The target is a STAS/SEC14 domain-containing protein from Bacteroidota.

Target sequence: MSYCKVIDYKGVKMVYTDIENTNGGEAIPTFDAVQKLVAEFPDKSVLSCVNATNARFNKELLSKIKETVKKNNPKSKATVVCGLSKLSTLILNSIIAATGRKMKLFDSVEEGQKWLYEYEMSTSKQSATA

Starting minibinder sequence: MSARERREAMEIAIEAIAEGYSLQELVEVLAHVALRNIFRLVRDGALIRRIRREMRKSPEFARNARKWLRQLEAFIASGKMEEYLQ

Backbone model:
């Protein structure tokens, strides 16, 4: 049910992780897969989009997510998390505090992917002019 | 507990029930202080009154709430709620 993959959003590659409607342990193997997928990327290159709509967390999943984020920090360029409730946002703040990963929150996947696209276009154009 | 903290604890508890979280799941993922604030609202009756009001509005909420309240009764009977209120 949950999965991760590389997507192409208007020519921009993103690591898309979908844990929508998952419950606790269901999403744990997906984060193992995220670790393997992200390992193939250059440092500071990964644009991550997480669809967490209606996802429910437990202690084991929370621990796995913290581990994954810490491991993948050197690869990260930007991270968006989408569809969080107020409760899930409190849980995410614990992950941010434990890992140091900066994350931007959006109500929907569409908004998050648009932001990542615009961020990439902005930072790529600035590099091209240097 | 401040008025803002009470409102936040109430909102989180009602949201958790609406989304179908069990009490055990909340105990496992929320910080101790957040749980203490929720349990203070249980002890003073405010949360139970609010849960009952929301149950009248939504059959789905009512199904979730009946399960959650049974779990709460067991949590209280075992003495676990008191551990947070100290």
């Amino acid at each position: 049910m949950s999965y991760c993959k590389v997507i192409d959003y208007k020519g921009v590659k993103m690591v898309y992780t979908d844990i929508e409607n998952t419950n606790g342990g269901e999403a744990i193997p997906t984060f193992d897969a995220v670790q393997k997928l992200v390992a193939e990327f250059p440092d500071k290159s990964v644009l991550s989009c997480v669809n967490a709509t209606n996802a429910r967390f437990n202690k084991e999943l929370l621990s796995k997510i913290k581990e994954t984020v810490k491991k993948n920090n050197p690869k990260s360029k930007a991270t968006v998390v989408c569809g969080l409730s107020k409760l899930s946002t409190l849980i995410l703040n614990s992950i941010i505090a434990a890992t140091g990963r900066k994350m931007k929150l959006f109500d929907s996947v569409e908004e998050g992917q648009k932001w990542l696209y615009e961020y990439e276009m902005s930072t790529s154009k600035q590099s091209a002019t240097a | 507990m401040s008025a803002r903290e009470r409102r936040e604890a109430m909102e989180i508890a009602i949201e958790a029930i609406a989304e179908g979280y069990s009490l055990q799941e909340l105990v496992e993922v929320l910080a101790h202080v957040a749980l203490r604030n929720i349990f203070r609202l249980v002890r003073d009756g405010a949360l139970i009154r609010r849960i009952r009001r929301e149950m009248r509005k939504s059959p789905e909420f009512a199904r979730n709430a009946r399960k959650w309240l049974r779990q709460l009764e067991a949590f209280i009977a075992s003495g676990k709620m008191e551990e947070y209120l100290q």

Every structure and every effect on binding described here is computed, not measured in an experiment.

The binder's loop residue Y21 lies against the target's R56 and L87 and hydrogen-bonds to the backbone of its F57. Does the substitution Y21V tend to improve or spoil predicted binding?

It seems to do neither, so the starting design remains the baseline. V21 keeps only the contact with target L87, and the binder shifts. Its A16 and E19 now meet L87, its E15 takes over from E11 in a salt bridge with target K86, and its I12 leaves both target residues. These gains and losses may cancel.

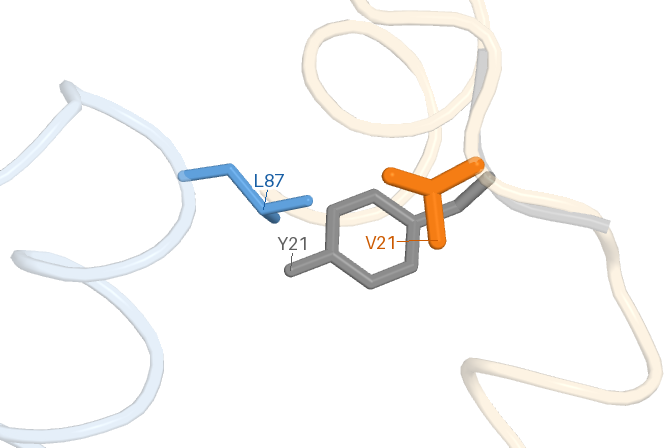
Y21V beside target L87, with the old binder laid onto the new pose, the old side chain gray, the new one orange and the target residue blue. These views use one predicted model apiece and draw its polar contacts as dashes; the description keeps to bonds found in a majority of the models.

E15, in the binder's first helix, hydrogen-bonds to target S85. True or false: E15D would cost the binder some of its predicted binding.

False; modelled binding is retained, and the baseline stands. The shorter aspartate loses the hydrogen bond and only grazes target K86, while binder I12 parts from target K86 and L87. The contacts do not explain why these losses matter so little.

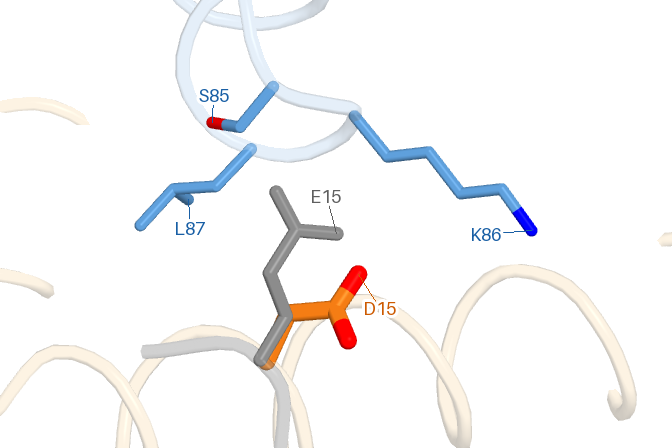
E15D with target S85, K86 and L87.

A16, also in the binder's first helix, just brushes target L87. How does A16G change predicted binding?

It boosts binding in the model, and A16G joins the baseline. Glycine has the same faint contact with L87, so no new interaction accounts for the gain. Removing the methyl group might let neighboring side chains settle more comfortably.

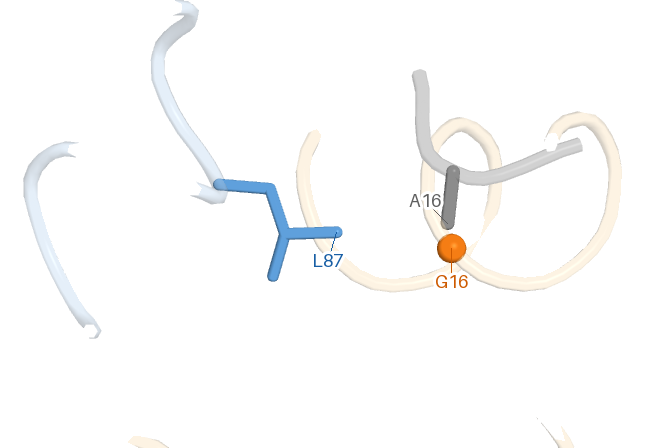
A16G near target L87.

E11, in the binder's first helix, forms a salt bridge with target K86. Is E11F expected to improve or spoil binding?

It spoils predicted binding badly and is dropped. The variant cannot be placed on the target with any certainty. Phenylalanine removes the charge that pairs with the lysine and adds a bulky ring, and either change could be responsible.

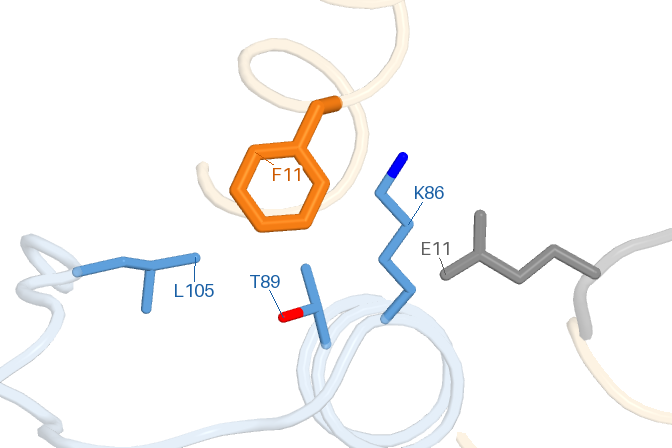
E11F laid onto the earlier design's pose, with target K86, T89 and L105.

The binder's E8, in the same helix, makes glancing contact with target L90. True or false: the charge reversal E8K would weaken predicted binding.

False; computed binding holds about level, and the baseline keeps E8. Lysine also skims L90. Binder E15 gives up target S85 to lie against target K86 and hydrogen-bond to its backbone, while binder E19 picks up a hydrogen bond to S85. The two arrangements appear comparable.

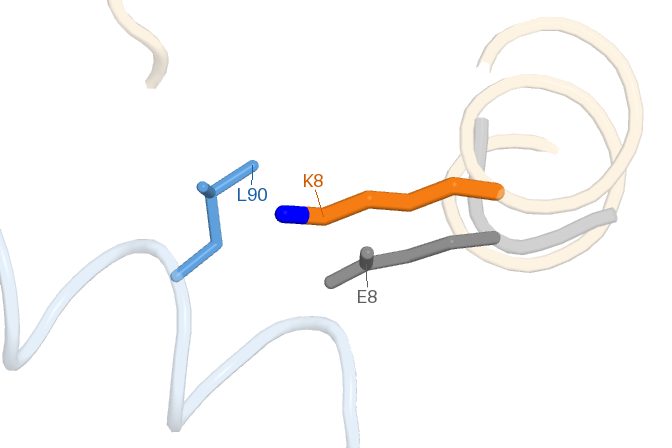
E8K near target L90.

A31 sits in a binder loop and has no consistent contact with the target. What does A31P do to predicted binding?

It strengthens modelled binding and is carried forward, making the baseline A16G/A31P. Proline rests against target L90. Its ring adds a small nonpolar surface and restricts the backbone, which may hold the loop in a shape that suits the target helix.

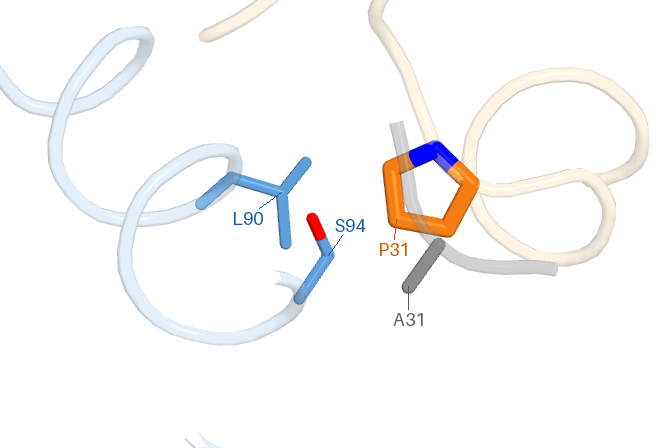
A31P with target L90 and S94.

The binder's loop residue Y21 still contacts target R56 and L87 and hydrogen-bonds to the backbone of target F57. Does Y21F tend to help or harm predicted binding?

It tends to harm it, so tyrosine stays. Phenylalanine keeps the ring against R56 and L87 but has no hydroxyl to offer F57. The missing hydrogen bond is the likely cost on this baseline.

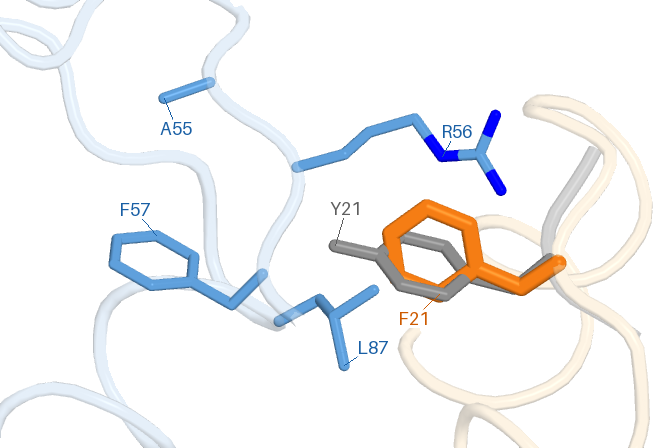
Y21F among target A55, R56, F57 and L87.

The binder's loop residue P31 rests against target L90. True or false: P31R would cost the binder some of its predicted binding.

True, and the computed loss is large, so proline is kept. Arginine finds no lasting partner on the target, and binder I12 comes away from target K86 and L87. A long, charged side chain probably supplies neither the compact nonpolar contact nor the backbone restraint of proline.

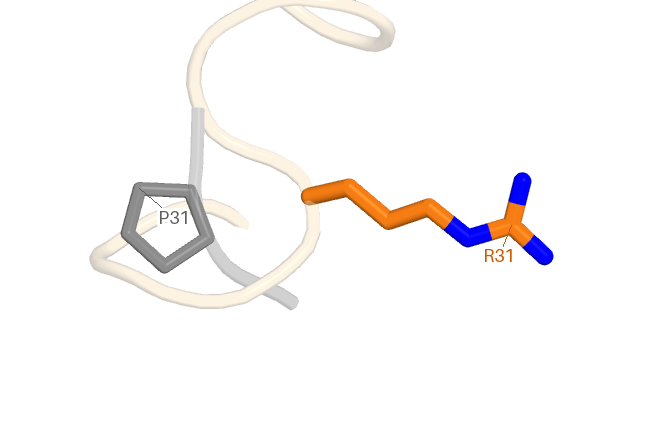
P31R with the old binder laid onto the new pose and no target residue close enough to draw.

The binder's Y21 reaches from its loop to target R56, L87 and the backbone of F57. How does Y21M change predicted binding?

It erodes it, and the baseline is unchanged. Methionine only skims those three residues and makes no hydrogen bond. It probably fills the site less well than tyrosine, without the compensating shift seen with valine.

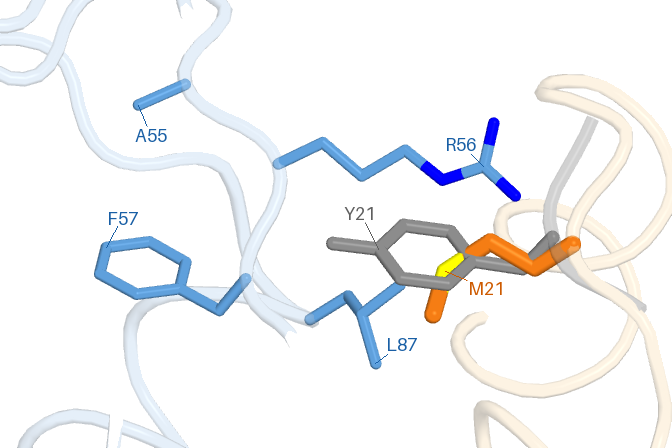
Y21M among target A55, R56, F57 and L87.

L30, in a binder loop, leans on target L90. Would L30M improve or spoil modelled binding?

It seems to do neither, and leucine stays. Methionine leans on target L87 instead. A flexible nonpolar side chain of similar size can apparently trade one leucine contact for another at little cost.

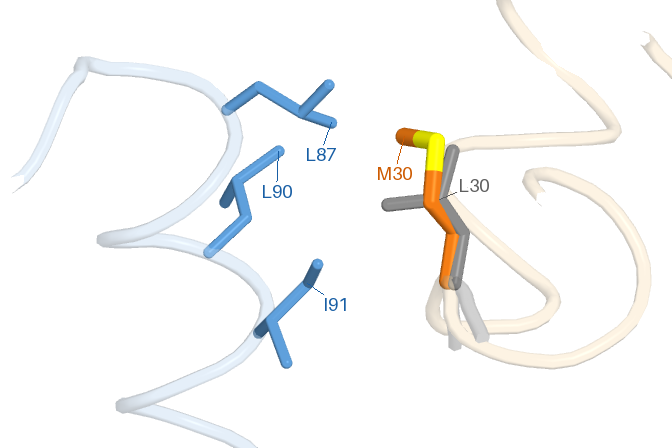
L30M with target L87, L90 and I91.

L26, in the binder's second helix, sits against target L87. True or false: L26Y would reduce predicted binding.

True, binding is lost in the model, and the variant is set aside. Tyrosine still meets L87, and binder E28 gains a hydrogen bond to the backbone of target K59, but binder E15 loses its contact with L87. The larger ring may disturb the fit around that target leucine.

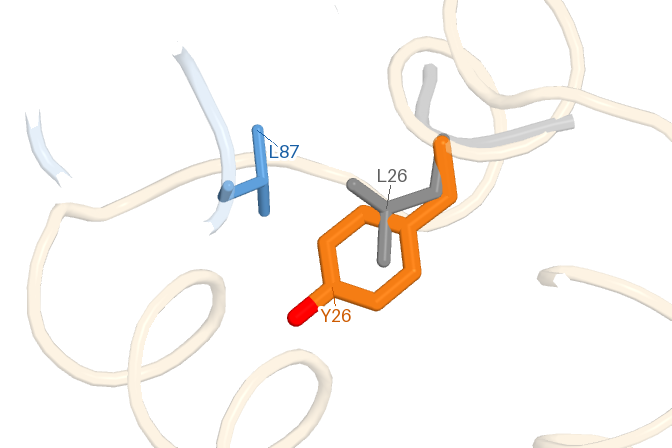
L26Y beside target L87.

I12, in the binder's first helix, presses against target K86, L87 and L90. How does I12A change predicted binding?

It boosts it greatly, and the baseline becomes I12A/A16G/A31P. In this variant, alanine retains only the contact with L87. The branched isoleucine may be too bulky for the space, so that a smaller side chain lets the helix sit better despite touching less.

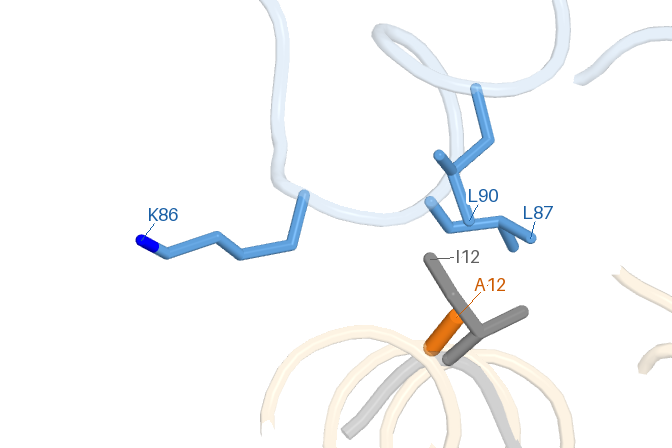
I12A with target K86, L87 and L90.

R40, in the binder's third helix, makes no sustained contact with the target. Does R40M tend to raise or lower predicted binding?

It appears to do neither and is not adopted. Methionine likewise stays clear of the target, which probably explains why removing the charge makes so little difference.

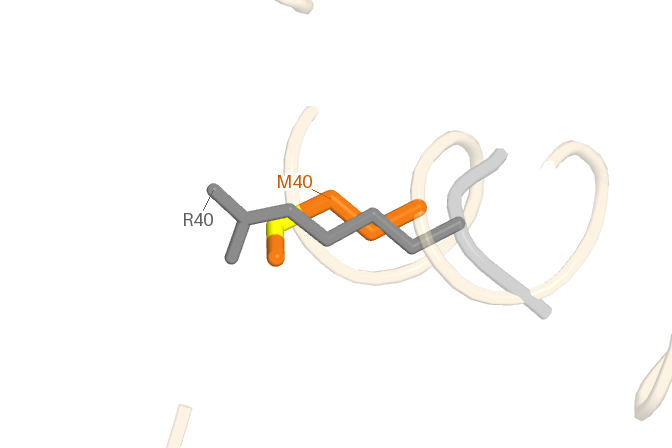
R40M, with no target residue near enough to show.

The binder's loop residue Y21 continues to touch target R56 and L87 and to hydrogen-bond to the backbone of target F57. True or false: with I12A now in place, Y21F would cost some predicted binding.

False; modelled binding is retained this time, though the baseline keeps tyrosine. The ring still meets R56 and L87, but the F57 hydrogen bond disappears, as does the one from the backbone of binder G20 to target R56. The contacts do not explain the milder outcome; perhaps a better fit around binder A12 makes these bonds less important.

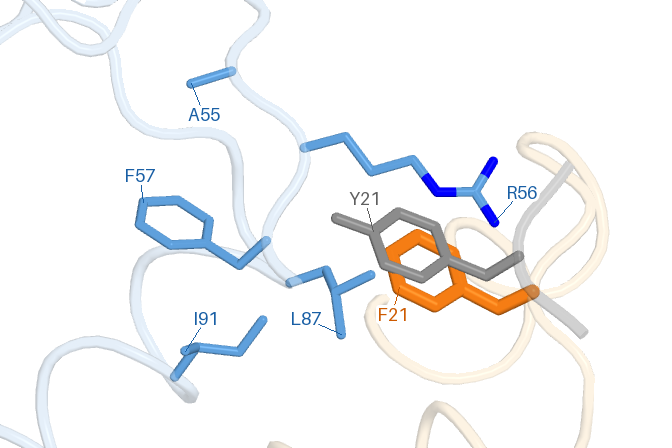
Y21F among target A55, R56, F57, L87 and I91.

K80, in the binder's sixth helix, has no regular partner on the target. What does K80E do to predicted binding?

It leaves it about as it is, and the baseline stands. Glutamate does not engage the target either, so the reversed charge is presumably too far away to matter.

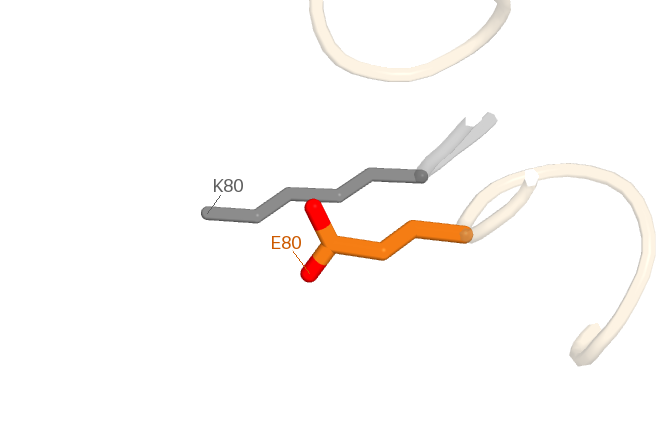
K80E, with no target residue within drawing range.

In the current baseline, the binder's loop residue P31 lies against target S94. Is P31V expected to improve or spoil binding?

It spoils predicted binding severely, and proline stays. No reliable bound arrangement emerges for this variant. Valine is nonpolar and close to proline in size, which suggests that proline's backbone restraint or ring shape is what counts here.

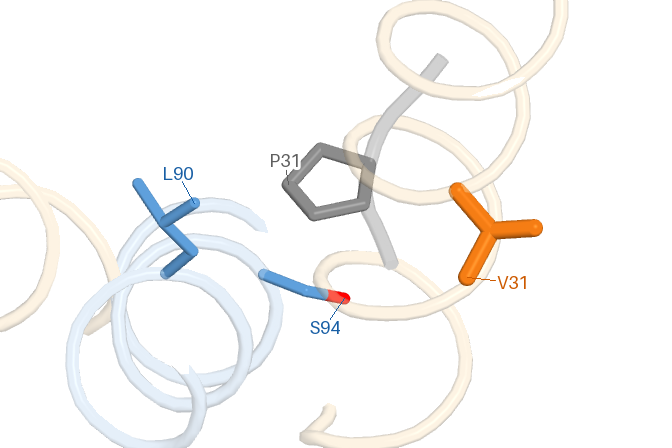
P31V laid onto the earlier design's pose, with target L90 and S94.

The binder's loop residue L30 now touches both L87 and L90 of the target. True or false: L30F would weaken predicted binding.

True, computed binding falls sharply, and leucine is kept. Phenylalanine reaches target I91 as well as L87 and L90, but binder A12 loses its contact with L87. The rigid ring may wedge the first helix away from the target, a problem the more pliable methionine seems to avoid.

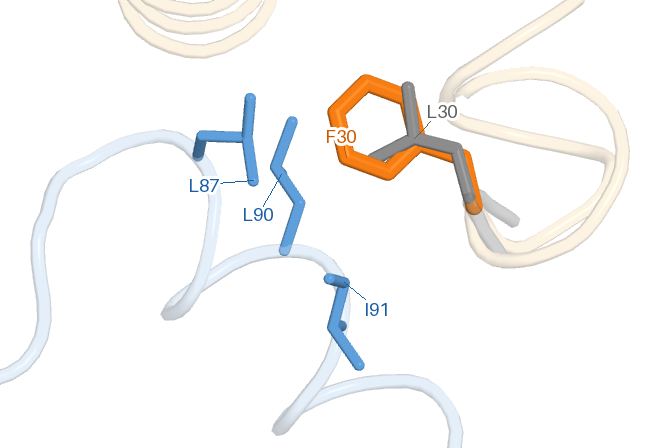
L30F with target L87, L90 and I91.

L26 still rests on target L87 from the binder's second helix. Briefly, how does L26S change predicted binding?

It erodes it, so the substitution is not kept. Serine scarcely reaches L87. Binder E15 moves against target K86, losing both its hydrogen bond to target S85 and its contact with L87. Taken with L26Y, this suggests that a medium-sized nonpolar side chain best supports the packing here.

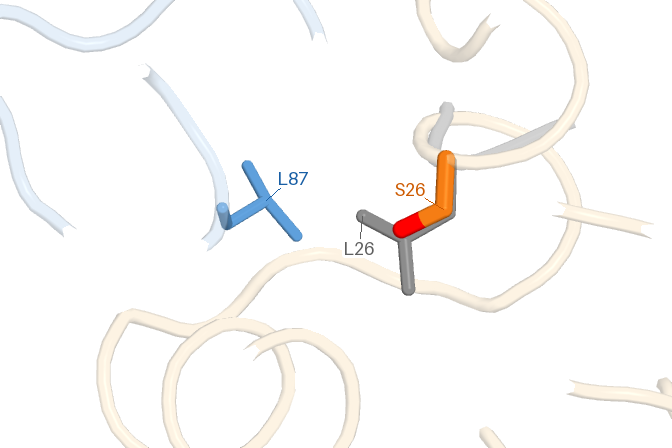
L26S beside target L87.

E19, in the binder's first helix, hydrogen-bonds through its backbone to target R56. Does E19K tend to improve or spoil predicted binding?

It tends to improve it, and E19K joins the baseline. Lysine keeps the same backbone hydrogen bond, so direct contacts do not explain the gain. A longer-range charge effect or a change within the binder is possible.

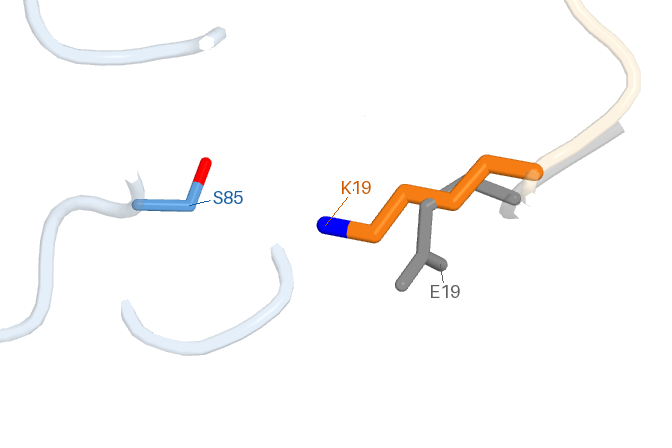
E19K near target S85.

The best design overall is I12A/A16G/E19K/A31P, which has a confidently modelled interface and is predicted to bind far better than the start. Its sequence is: MSARERREAMEAAIEGIAKGYSLQELVEVLPHVALRNIFRLVRDGALIRRIRREMRKSPEFARNARKWLRQLEAFIASGKMEEYLQ

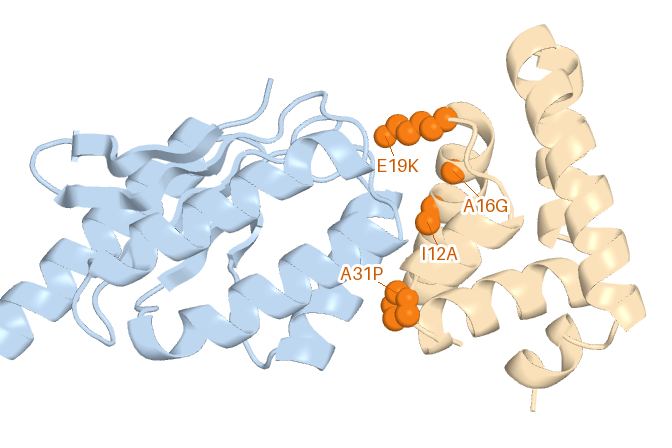
The whole final complex, with the target pale blue, the binder pale orange and the side chains that differ from the start as orange spheres.

The predictions favor a binder that fits closely around the target's nonpolar helical patch of L87, L90 and I91 without crowding it. In the binder's first helix, that means small residues: alanine at 12, which meets target L87 and L90 in the final model, and glycine at 16. Leucine suits binder positions 26 and 30, with methionine tolerated at 30, and proline is preferred at 31, beside target S94. Binder V29 also contacts target N58, L62 and I91, though no variant tests it.

Around this patch, the models favor glutamate at binder position 11, against target K86, and tyrosine at 21, spanning target R56, F57 and L87. Phenylalanine matches that tyrosine only once I12A is present, and valine keeps level on the starting design with a shifted pose. Binder E15 hydrogen-bonds to target S85 and the backbone of K86 and L87, although aspartate is tolerated in the starting design. Lysine is preferred to glutamate at binder position 19, whose backbone, like that of G20, hydrogen-bonds to target R56. The salt bridge from binder E25 to target R56 and the contact of binder E28 with target K59 remain untested.

The predictions argue against phenylalanine at binder positions 11 and 30, isoleucine at 12, methionine at 21, tyrosine or serine at 26, and replacing the proline at 31. The charge changes tried at 8, 40 and 80 make little computed difference. On this target, predicted binding appears to depend more on how well a side chain fits than on how many residues it touches.